The target is the thiamin pyrophosphokinase thiamin-binding domain-containing protein of Candidatus Atribacteria bacterium 4572_76.

Target sequence: MTAFIKEPGLEMGIIEREKIFFRKIGAGLSLIPLDEKVSGVTITGCKYSLEAGSLLRYKTRGISNIIEQEKAVITVENGLLSYVLNNDISSSTIPD

Starting nanobody, numbered sequentially along the chain: QVQLQESGGGLVQAGGSLRLSCAASGRLSSFPNVGWFRQAPGKEREFVAAIEWSGGSTYDADSVKGRFAISRDNAKNTVYLQMNSLKPEDTAVYYCAASGYNVRYESREFYQYWGQGTQVTVSS

Structure prediction before any mutation:
């Protein structure tokens, strides 16, 4: 399981093995490697898929995605991966 | 969602040149990286070259460095692969691919959109 921080419209945490997001369609999702190499990273339910990819800290601070399905799953085989979920699409209904 | 279509493949003699084109149904400028992979019979699909759309930076595999050049034409929404000094080991199906990830990628698992491929055969 992971430790995380929540603010309005923002969620942050750490993925050791698996993180599942439910009902977050449209949310922005950033994944940041916390180790030099994080391997076996698999992403489903998002706009851009990844299967058993390696994220390297020296190449970038992270990768960005968008959740597109009711269930989005991130798995990691080795290393620590952090995430930032920006769910800033909550209702913008104009009050009467 | 983008559909990619390669063209320009064919039979060419060793030492010759060929230019591949990749056309797209959607704006290629929407993808941080667009590139080329190839797959020879009995081998895994391998990276050839890519262009980072912002800034136009290119990168290529060591096996083709100095011989192949990737380029783009924003107005025509097209990416090209100029292949010079072709060798029989360049024989493969060549695939155009696009990635939504904004990181320099040489591994196929980071590319989400693929064309059908075009055959390049280099005779000795």

All structures and binding outcomes described here come from computation, and none has been measured.

The first design makes two edits in the binder's CDR3, V103F and R104A, and ranks far below the starting nanobody, which remains the running best. At the start, V103 rests against the target's loop residue T60, while R104 just grazes the target's K59. The variant cannot be placed reliably on the target. A bulky ring may crowd T60, or the loss of the long arginine may matter, but the pair does not separate these possibilities.

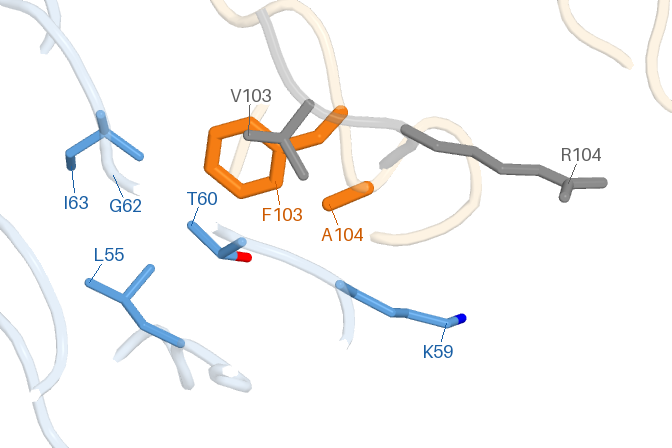
V103F and R104A are shown near the target's L55, K59, T60, G62 and I63, with old side chains in gray, new ones in orange and target residues in blue. Dashes in these pictures mark polar contacts in a single prediction; the discussion ignores those that don't recur across predictions.

With V103A alone, predicted affinity decreases sharply. Alanine trims away the methyl groups that valine offers to the target's T60, and no dependable complex emerges. With the rest of CDR3 as it stands, that small hydrophobic contact may be hard to spare.

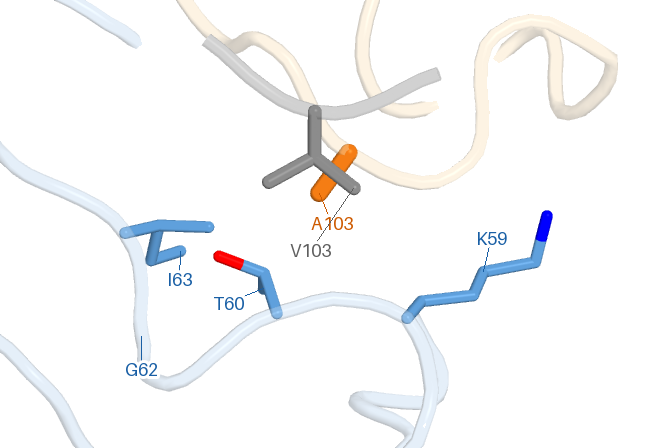
V103A, laid onto the earlier design's pose, is shown with the target's K59, T60, G62 and I63.

Q112R, also in CDR3, ranks much lower than the running best. The binder's Q112 lies against the target's Y48 and hydrogen-bonds to the backbone of S49. Arginine leaves the binding mode uncertain, perhaps because its longer, positive side chain cannot reproduce that geometry on a loop that already carries the target's K47.

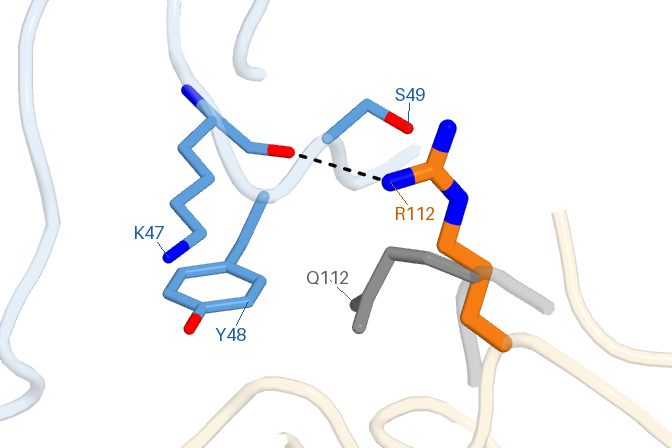
Q112R is shown beside the target's K47, Y48 and S49.

The next design carries G100I, and predicted affinity decreases steeply. The binder's G100, in CDR3, only brushes the target's Y48, and with isoleucine there the model finds no convincing placement. Glycine may matter for the room it leaves or for the backbone angles it permits.

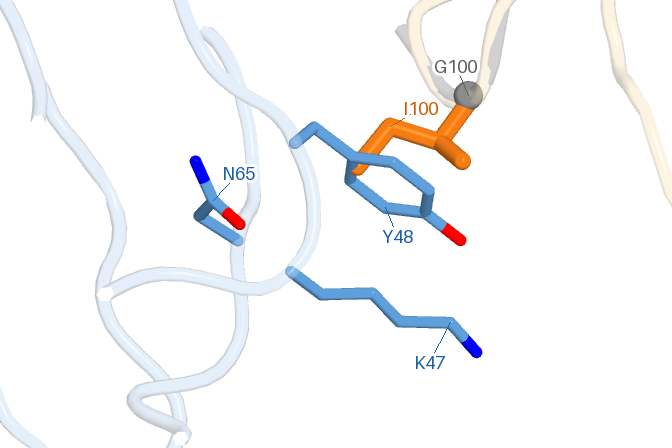
G100I, superimposed on the earlier design's pose, is shown with the target's K47, Y48 and N65.

Three CDR3 edits together, N102T, R104Y and E109V, rank far lower. In the running best, N102 makes no lasting contact, R104 is at the edge of the target's K59, and E109 leans on the target's L50 and G53. The variant has no trustworthy pose from which to read new contacts, so the loss cannot be assigned to any one edit.

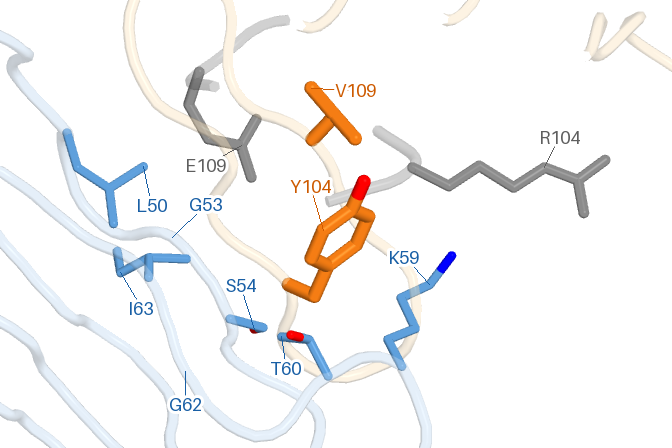
E109V and R104Y, laid onto the earlier design's pose, are shown with the target's L50, G53, S54, K59, T60, G62 and I63.

G100T brings a large decrease in predicted affinity. Threonine is smaller and more polar than isoleucine, yet it too leaves the complex unresolved where glycine sat lightly against the target's Y48. Both replacements branch close to the backbone, which points to shape or loop conformation more than polarity.

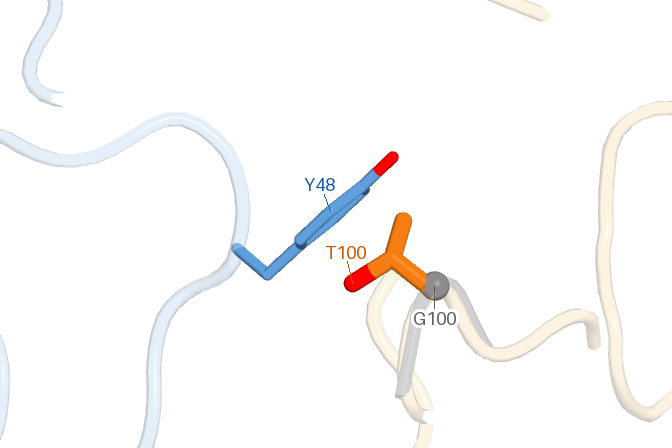
G100T, overlaid on the earlier design's pose, is shown next to the target's Y48.

Combining G100P with V103F gives a design that ranks far below the running best. The binder's light touch on the target's Y48 and its contact with T60 give way to an uncertain placement. Proline stiffens the backbone where glycine was permissive, while phenylalanine adds bulk, and either could be responsible.

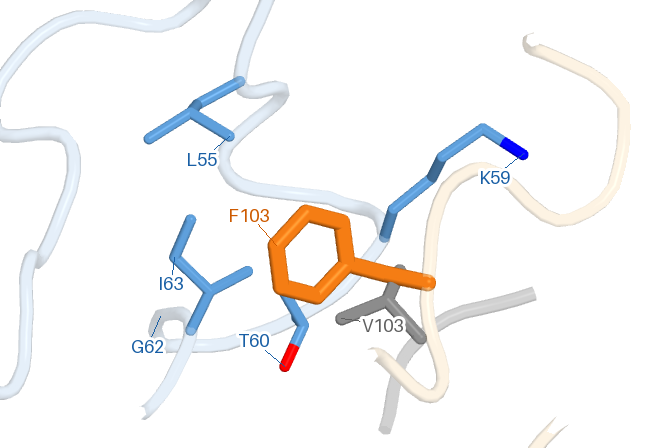
V103F, laid onto the earlier design's pose, is shown with the target's L55, K59, T60, G62 and I63.

For V103T, predicted affinity again decreases greatly. Threonine keeps valine's shape but puts a hydroxyl in place of a methyl, and the contact with the target's T60 can no longer be modelled with confidence. The site may prefer a nonpolar group, though so large a response to so small an edit also suggests a fragile starting pose.

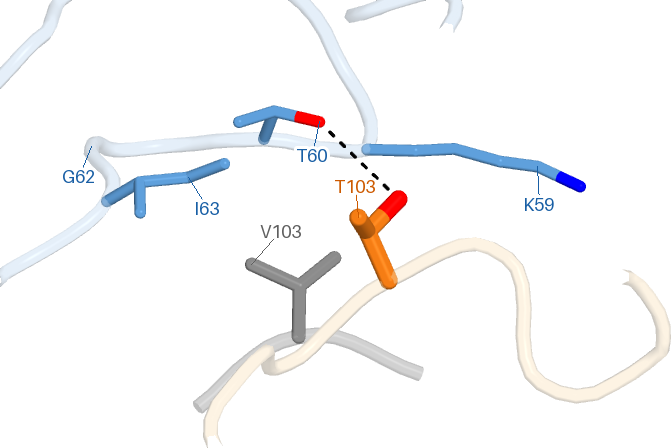
V103T is shown near the target's K59, T60, G62 and I63.

R104D with Q112E ranks much lower. An acid at binder position 104 could in principle pair with the target's K59, which the arginine only skims, but no reliable complex forms in the prediction. Glutamate at 112 keeps glutamine's shape while giving up its ability to donate a side-chain hydrogen bond, which may cost the link to the target's S49 backbone. Neither edit is isolated here.

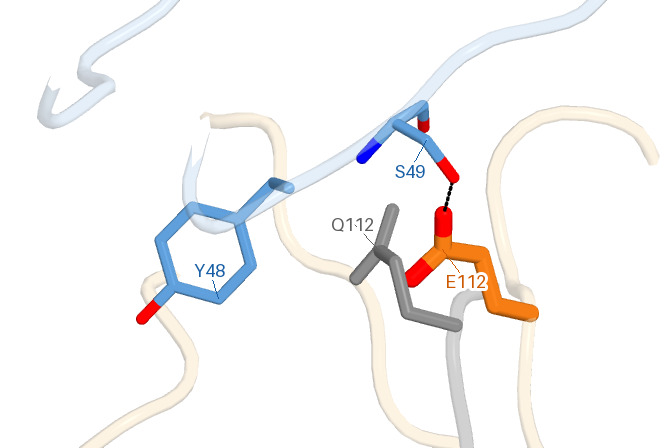
Q112E is shown beside the target's Y48 and S49.

F110G decreases predicted affinity by a wide margin. The binder's F110, in CDR3, covers the target's L50 and L55, two strand leucines that make a natural seat for an aromatic ring. Glycine removes the ring and loosens the backbone, and the pose becomes indeterminate. This contact probably serves as a hydrophobic anchor.

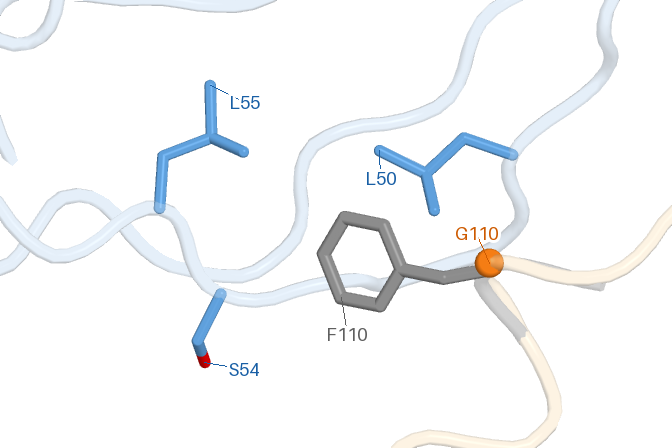
F110G, placed on the earlier design's pose, is shown with the target's L50, S54 and L55.

The CDR1 edits S30D and P32R increase predicted affinity, and this design becomes the running best. Neither original residue holds a steady contact. D30 now reaches the fringe of the target's Y48, R32 makes no persistent contact, and over in CDR3 the binder's R104 gains a hydrogen bond to the backbone of the target's S54. The benefit may be indirect, through a shift in how the loops sit, and the contacts do not tell us which edit supplies it.

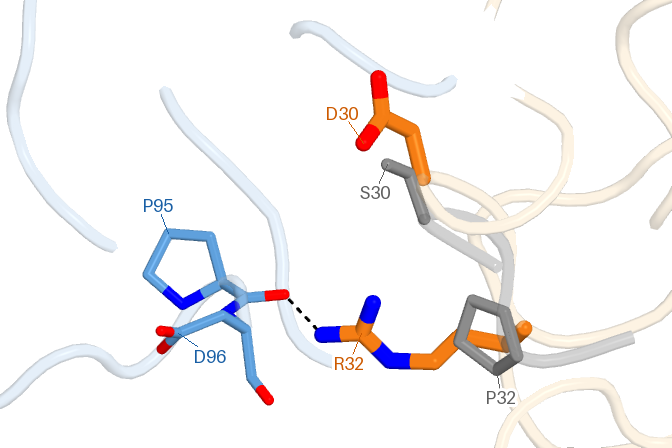
S30D and P32R are shown with the target's P95 and D96.

On that background, Y101F in CDR3 ranks higher and is carried forward. The binder's Y101 hydrogen-bonds to the target's N65 and to the backbone of Y48 and S49, with its ring among Y48, S49, L50 and I63. Phenylalanine gives up those hydrogen bonds and keeps the same packing. The ring therefore seems to be what this site values, and the hydroxyl's bonds may not repay the cost of taking it out of water.

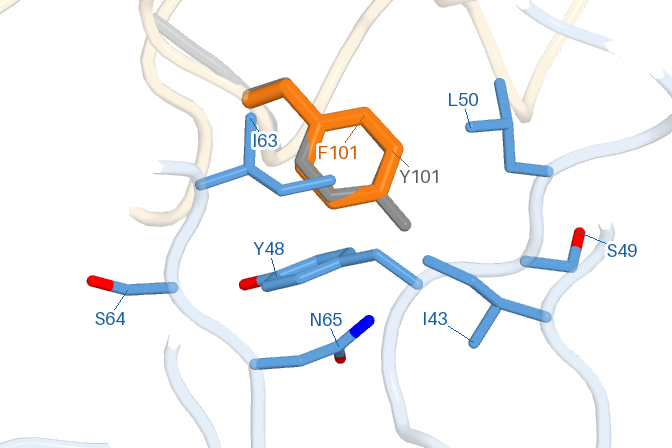
Y101F is shown among the target's I43, Y48, S49, L50, I63, S64 and N65.

Predicted affinity increases with R104Y and Y113E, both in CDR3, and the pair joins the running best. R104 had been bonded to the backbone of the target's S54 and resting on L56. Y104 instead lies against L55, K59 and I63 and hydrogen-bonds to the L56 backbone, a plausible fit for a ring with a polar tip. At binder position 113, a faint contact with the target's K47 disappears.

Elsewhere, the binder's D30 now packs against the target's K47 and forms a salt bridge with it, while F101 loses the target's L50 and F110 loses S54. The edits share the credit. R104Y was also part of a much lower-ranked triple, so its value may depend on its neighbours.

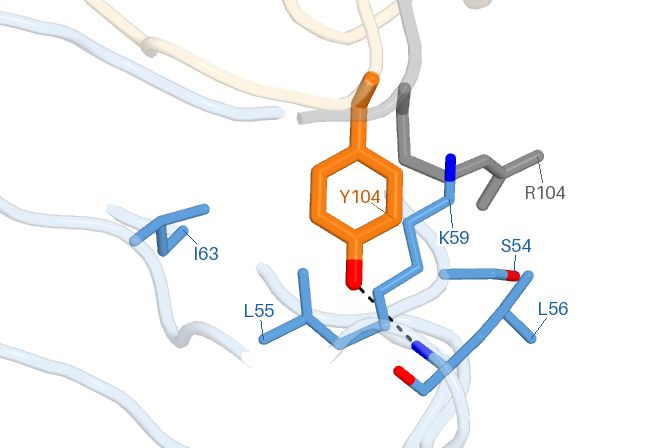
R104Y is shown with the target's S54, L55, L56, K59 and I63.

F101Y together with Q112M ranks lower than the running best. The restored tyrosine keeps its ring against the target's Y48 and I63 and recovers its hydrogen bonds to N65 and the Y48 and S49 backbone. Methionine at 112 still meets Y48 but loses both the packing and the backbone hydrogen bond to S49, and the binder's F110 slips off the target's G53. Both edits could contribute, given the earlier preference for phenylalanine at 101.

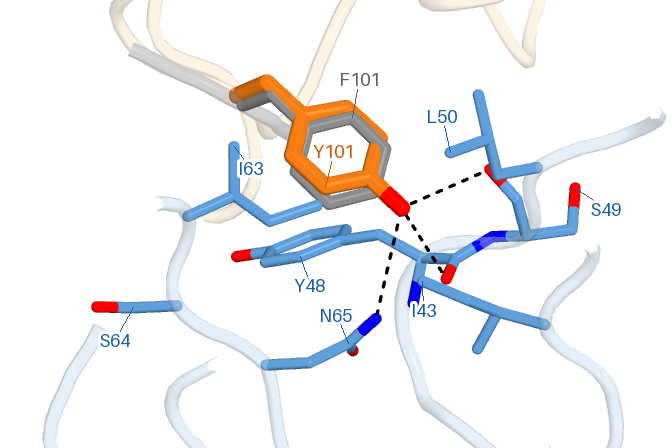
F101Y is shown among the target's I43, Y48, S49, L50, I63, S64 and N65.

A large decrease in predicted affinity follows F101E and Y104R. These edits take away the binder ring that meets the target's Y48 and I63 and the one that covers L55, K59 and I63, leaving no credible docking arrangement. Arginine at 104 was compatible with earlier complexes, so a charge in the largely hydrophobic site of 101 is the stronger suspect, though it is not tested alone.

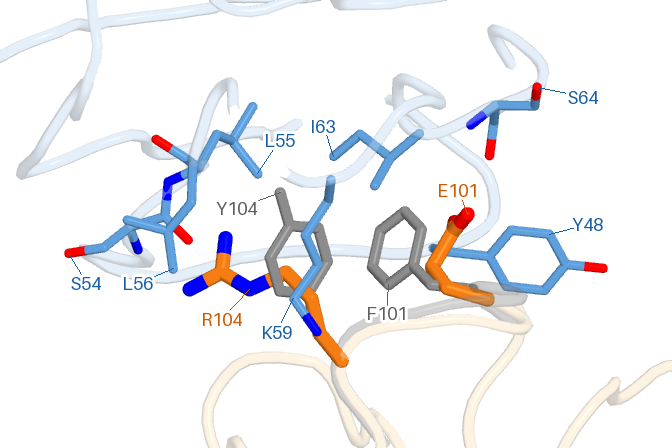
Y104R and F101E, laid onto the earlier design's pose, are shown with the target's Y48, S54, L55, L56, K59, I63 and S64.

The CDR3 combination V103A, E106D and E109V ranks higher and becomes the running best. By this stage V103 only grazes the target's G62 and I63, whereas A103 settles against T60. E106 had no steady partner, but the shorter D106 forms a salt bridge with the target's K59. V109 stays at the margin, lightly touching the target's L50, E51 and G53 much as glutamate did, but without a negative charge near E51.

The salt bridge is an attractive explanation, though no edit is isolated. V103A alone ranked far lower in the starting nanobody, so what suits position 103 appears to depend on the surrounding loop.

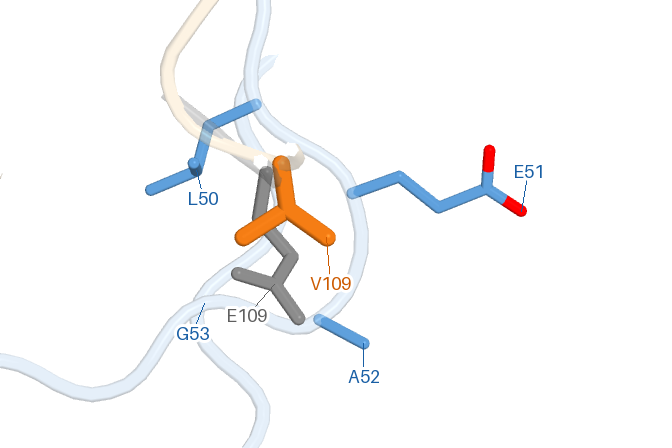
E109V is shown beside the target's L50, E51, A52 and G53.

With D30Q in CDR1, predicted affinity decreases. The binder's D30 lies against the target's K47, forms a salt bridge with it and makes a backbone hydrogen bond to Y48. Neutral glutamine retains only a glancing contact with Y48, and the neighbouring binder residue F31 loses its hold on that tyrosine. This single edit suggests that the aspartate both pairs with the lysine and keeps CDR1 seated.

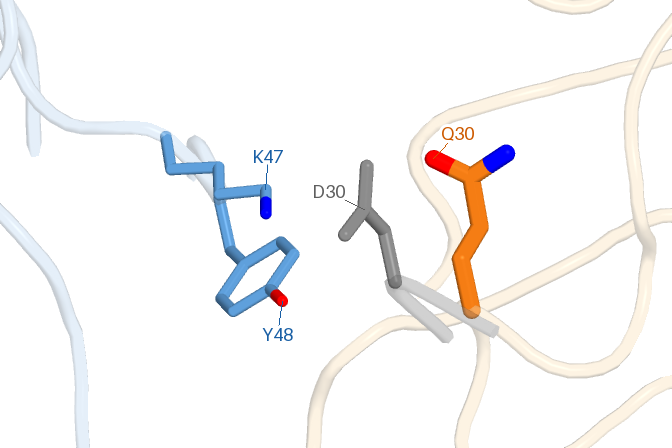
D30Q is shown with the target's K47 and Y48.

D30Q, F31T and F110Y together rank far lower than the running best. The edits remove the acid that pairs with the target's K47 and the ring that meets Y48, and add a hydroxyl to the ring covering L50, G53 and L55. No well-defined complex results. The loss exceeds that of D30Q alone, implicating F31T, F110Y or both.

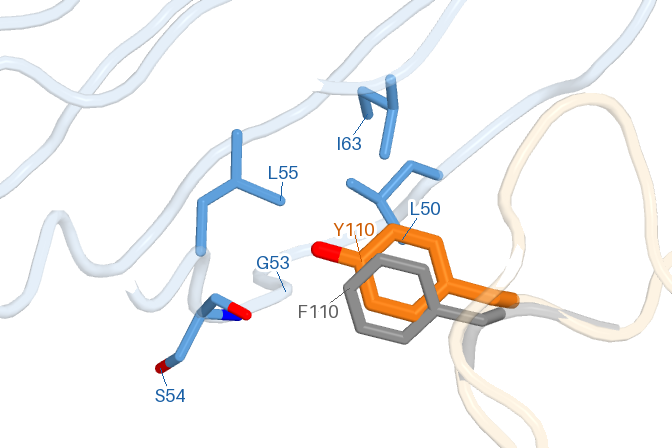
F110Y, overlaid on the earlier design's pose, is shown with the target's L50, G53, S54, L55 and I63.

F31V in CDR1 with N102S in CDR3 decreases predicted affinity markedly. V31 does not maintain phenylalanine's contact with the target's Y48, and binder position 102 has no stable partner before or after. The binder's R27 also comes close to the target's K47, putting like charges together, and F110 loses the target's G53. The missing ring is the more direct explanation, but N102S could alter the shape of CDR3.

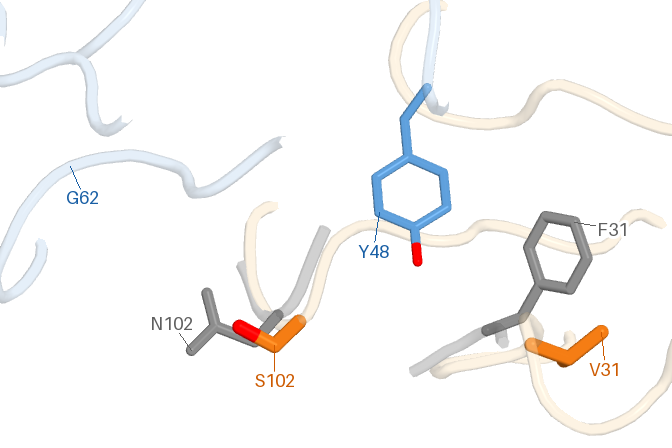
F31V and N102S are shown with the target's Y48 and G62.

The best design overall carries S30D, P32R, Y101F, V103A, R104Y, E106D, E109V and Y113E. It ranks far higher than the starting nanobody, and its interface is predicted with confidence.

Final sequence: QVQLQESGGGLVQAGGSLRLSCAASGRLSDFRNVGWFRQAPGKEREFVAAIEWSGGSTYDADSVKGRFAISRDNAKNTVYLQMNSLKPEDTAVYYCAASGFNAYYDSRVFYQEWGQGTQVTVSS

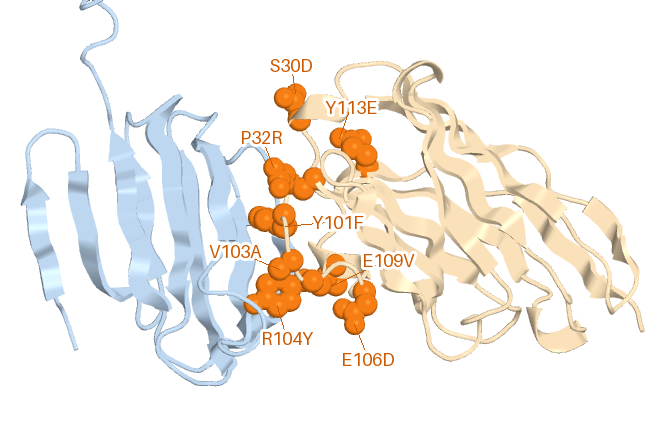
The whole final complex is shown with the target in pale blue, the binder in pale orange and the side chains that differ from the start as orange spheres.

The predictions favor a binder that covers this target's hydrophobic surface with aromatic rings. F101 meets the target's Y48, L50 and I63, F110 covers L50, G53 and L55, and F31 rests against Y48. Y104 spans the target's L55, K59, T60 and I63 while hydrogen-bonding to the L56 backbone. Around these rings, the favored design pairs aspartates with the target's lysines, D30 with K47 and D106 with K59, the former being better supported because it was edited alone. Binder position 112 favors glutamine, which lies against the target's Y48 and bonds to the S49 backbone. Position 103 suits a small nonpolar residue against the target's T60, with alanine or valine depending on the rest of the loop.

The predictions argue against replacing the binder's G100 with a branched residue, stripping the ring from 110, neutralizing D30, putting arginine at 112 or restoring the hydroxyl at 101, despite the hydrogen bonds it offers. On the weaker evidence of combined edits, they also disfavor a charge at 101, a smaller side chain at 31 and any positive charge brought close to the target's K47.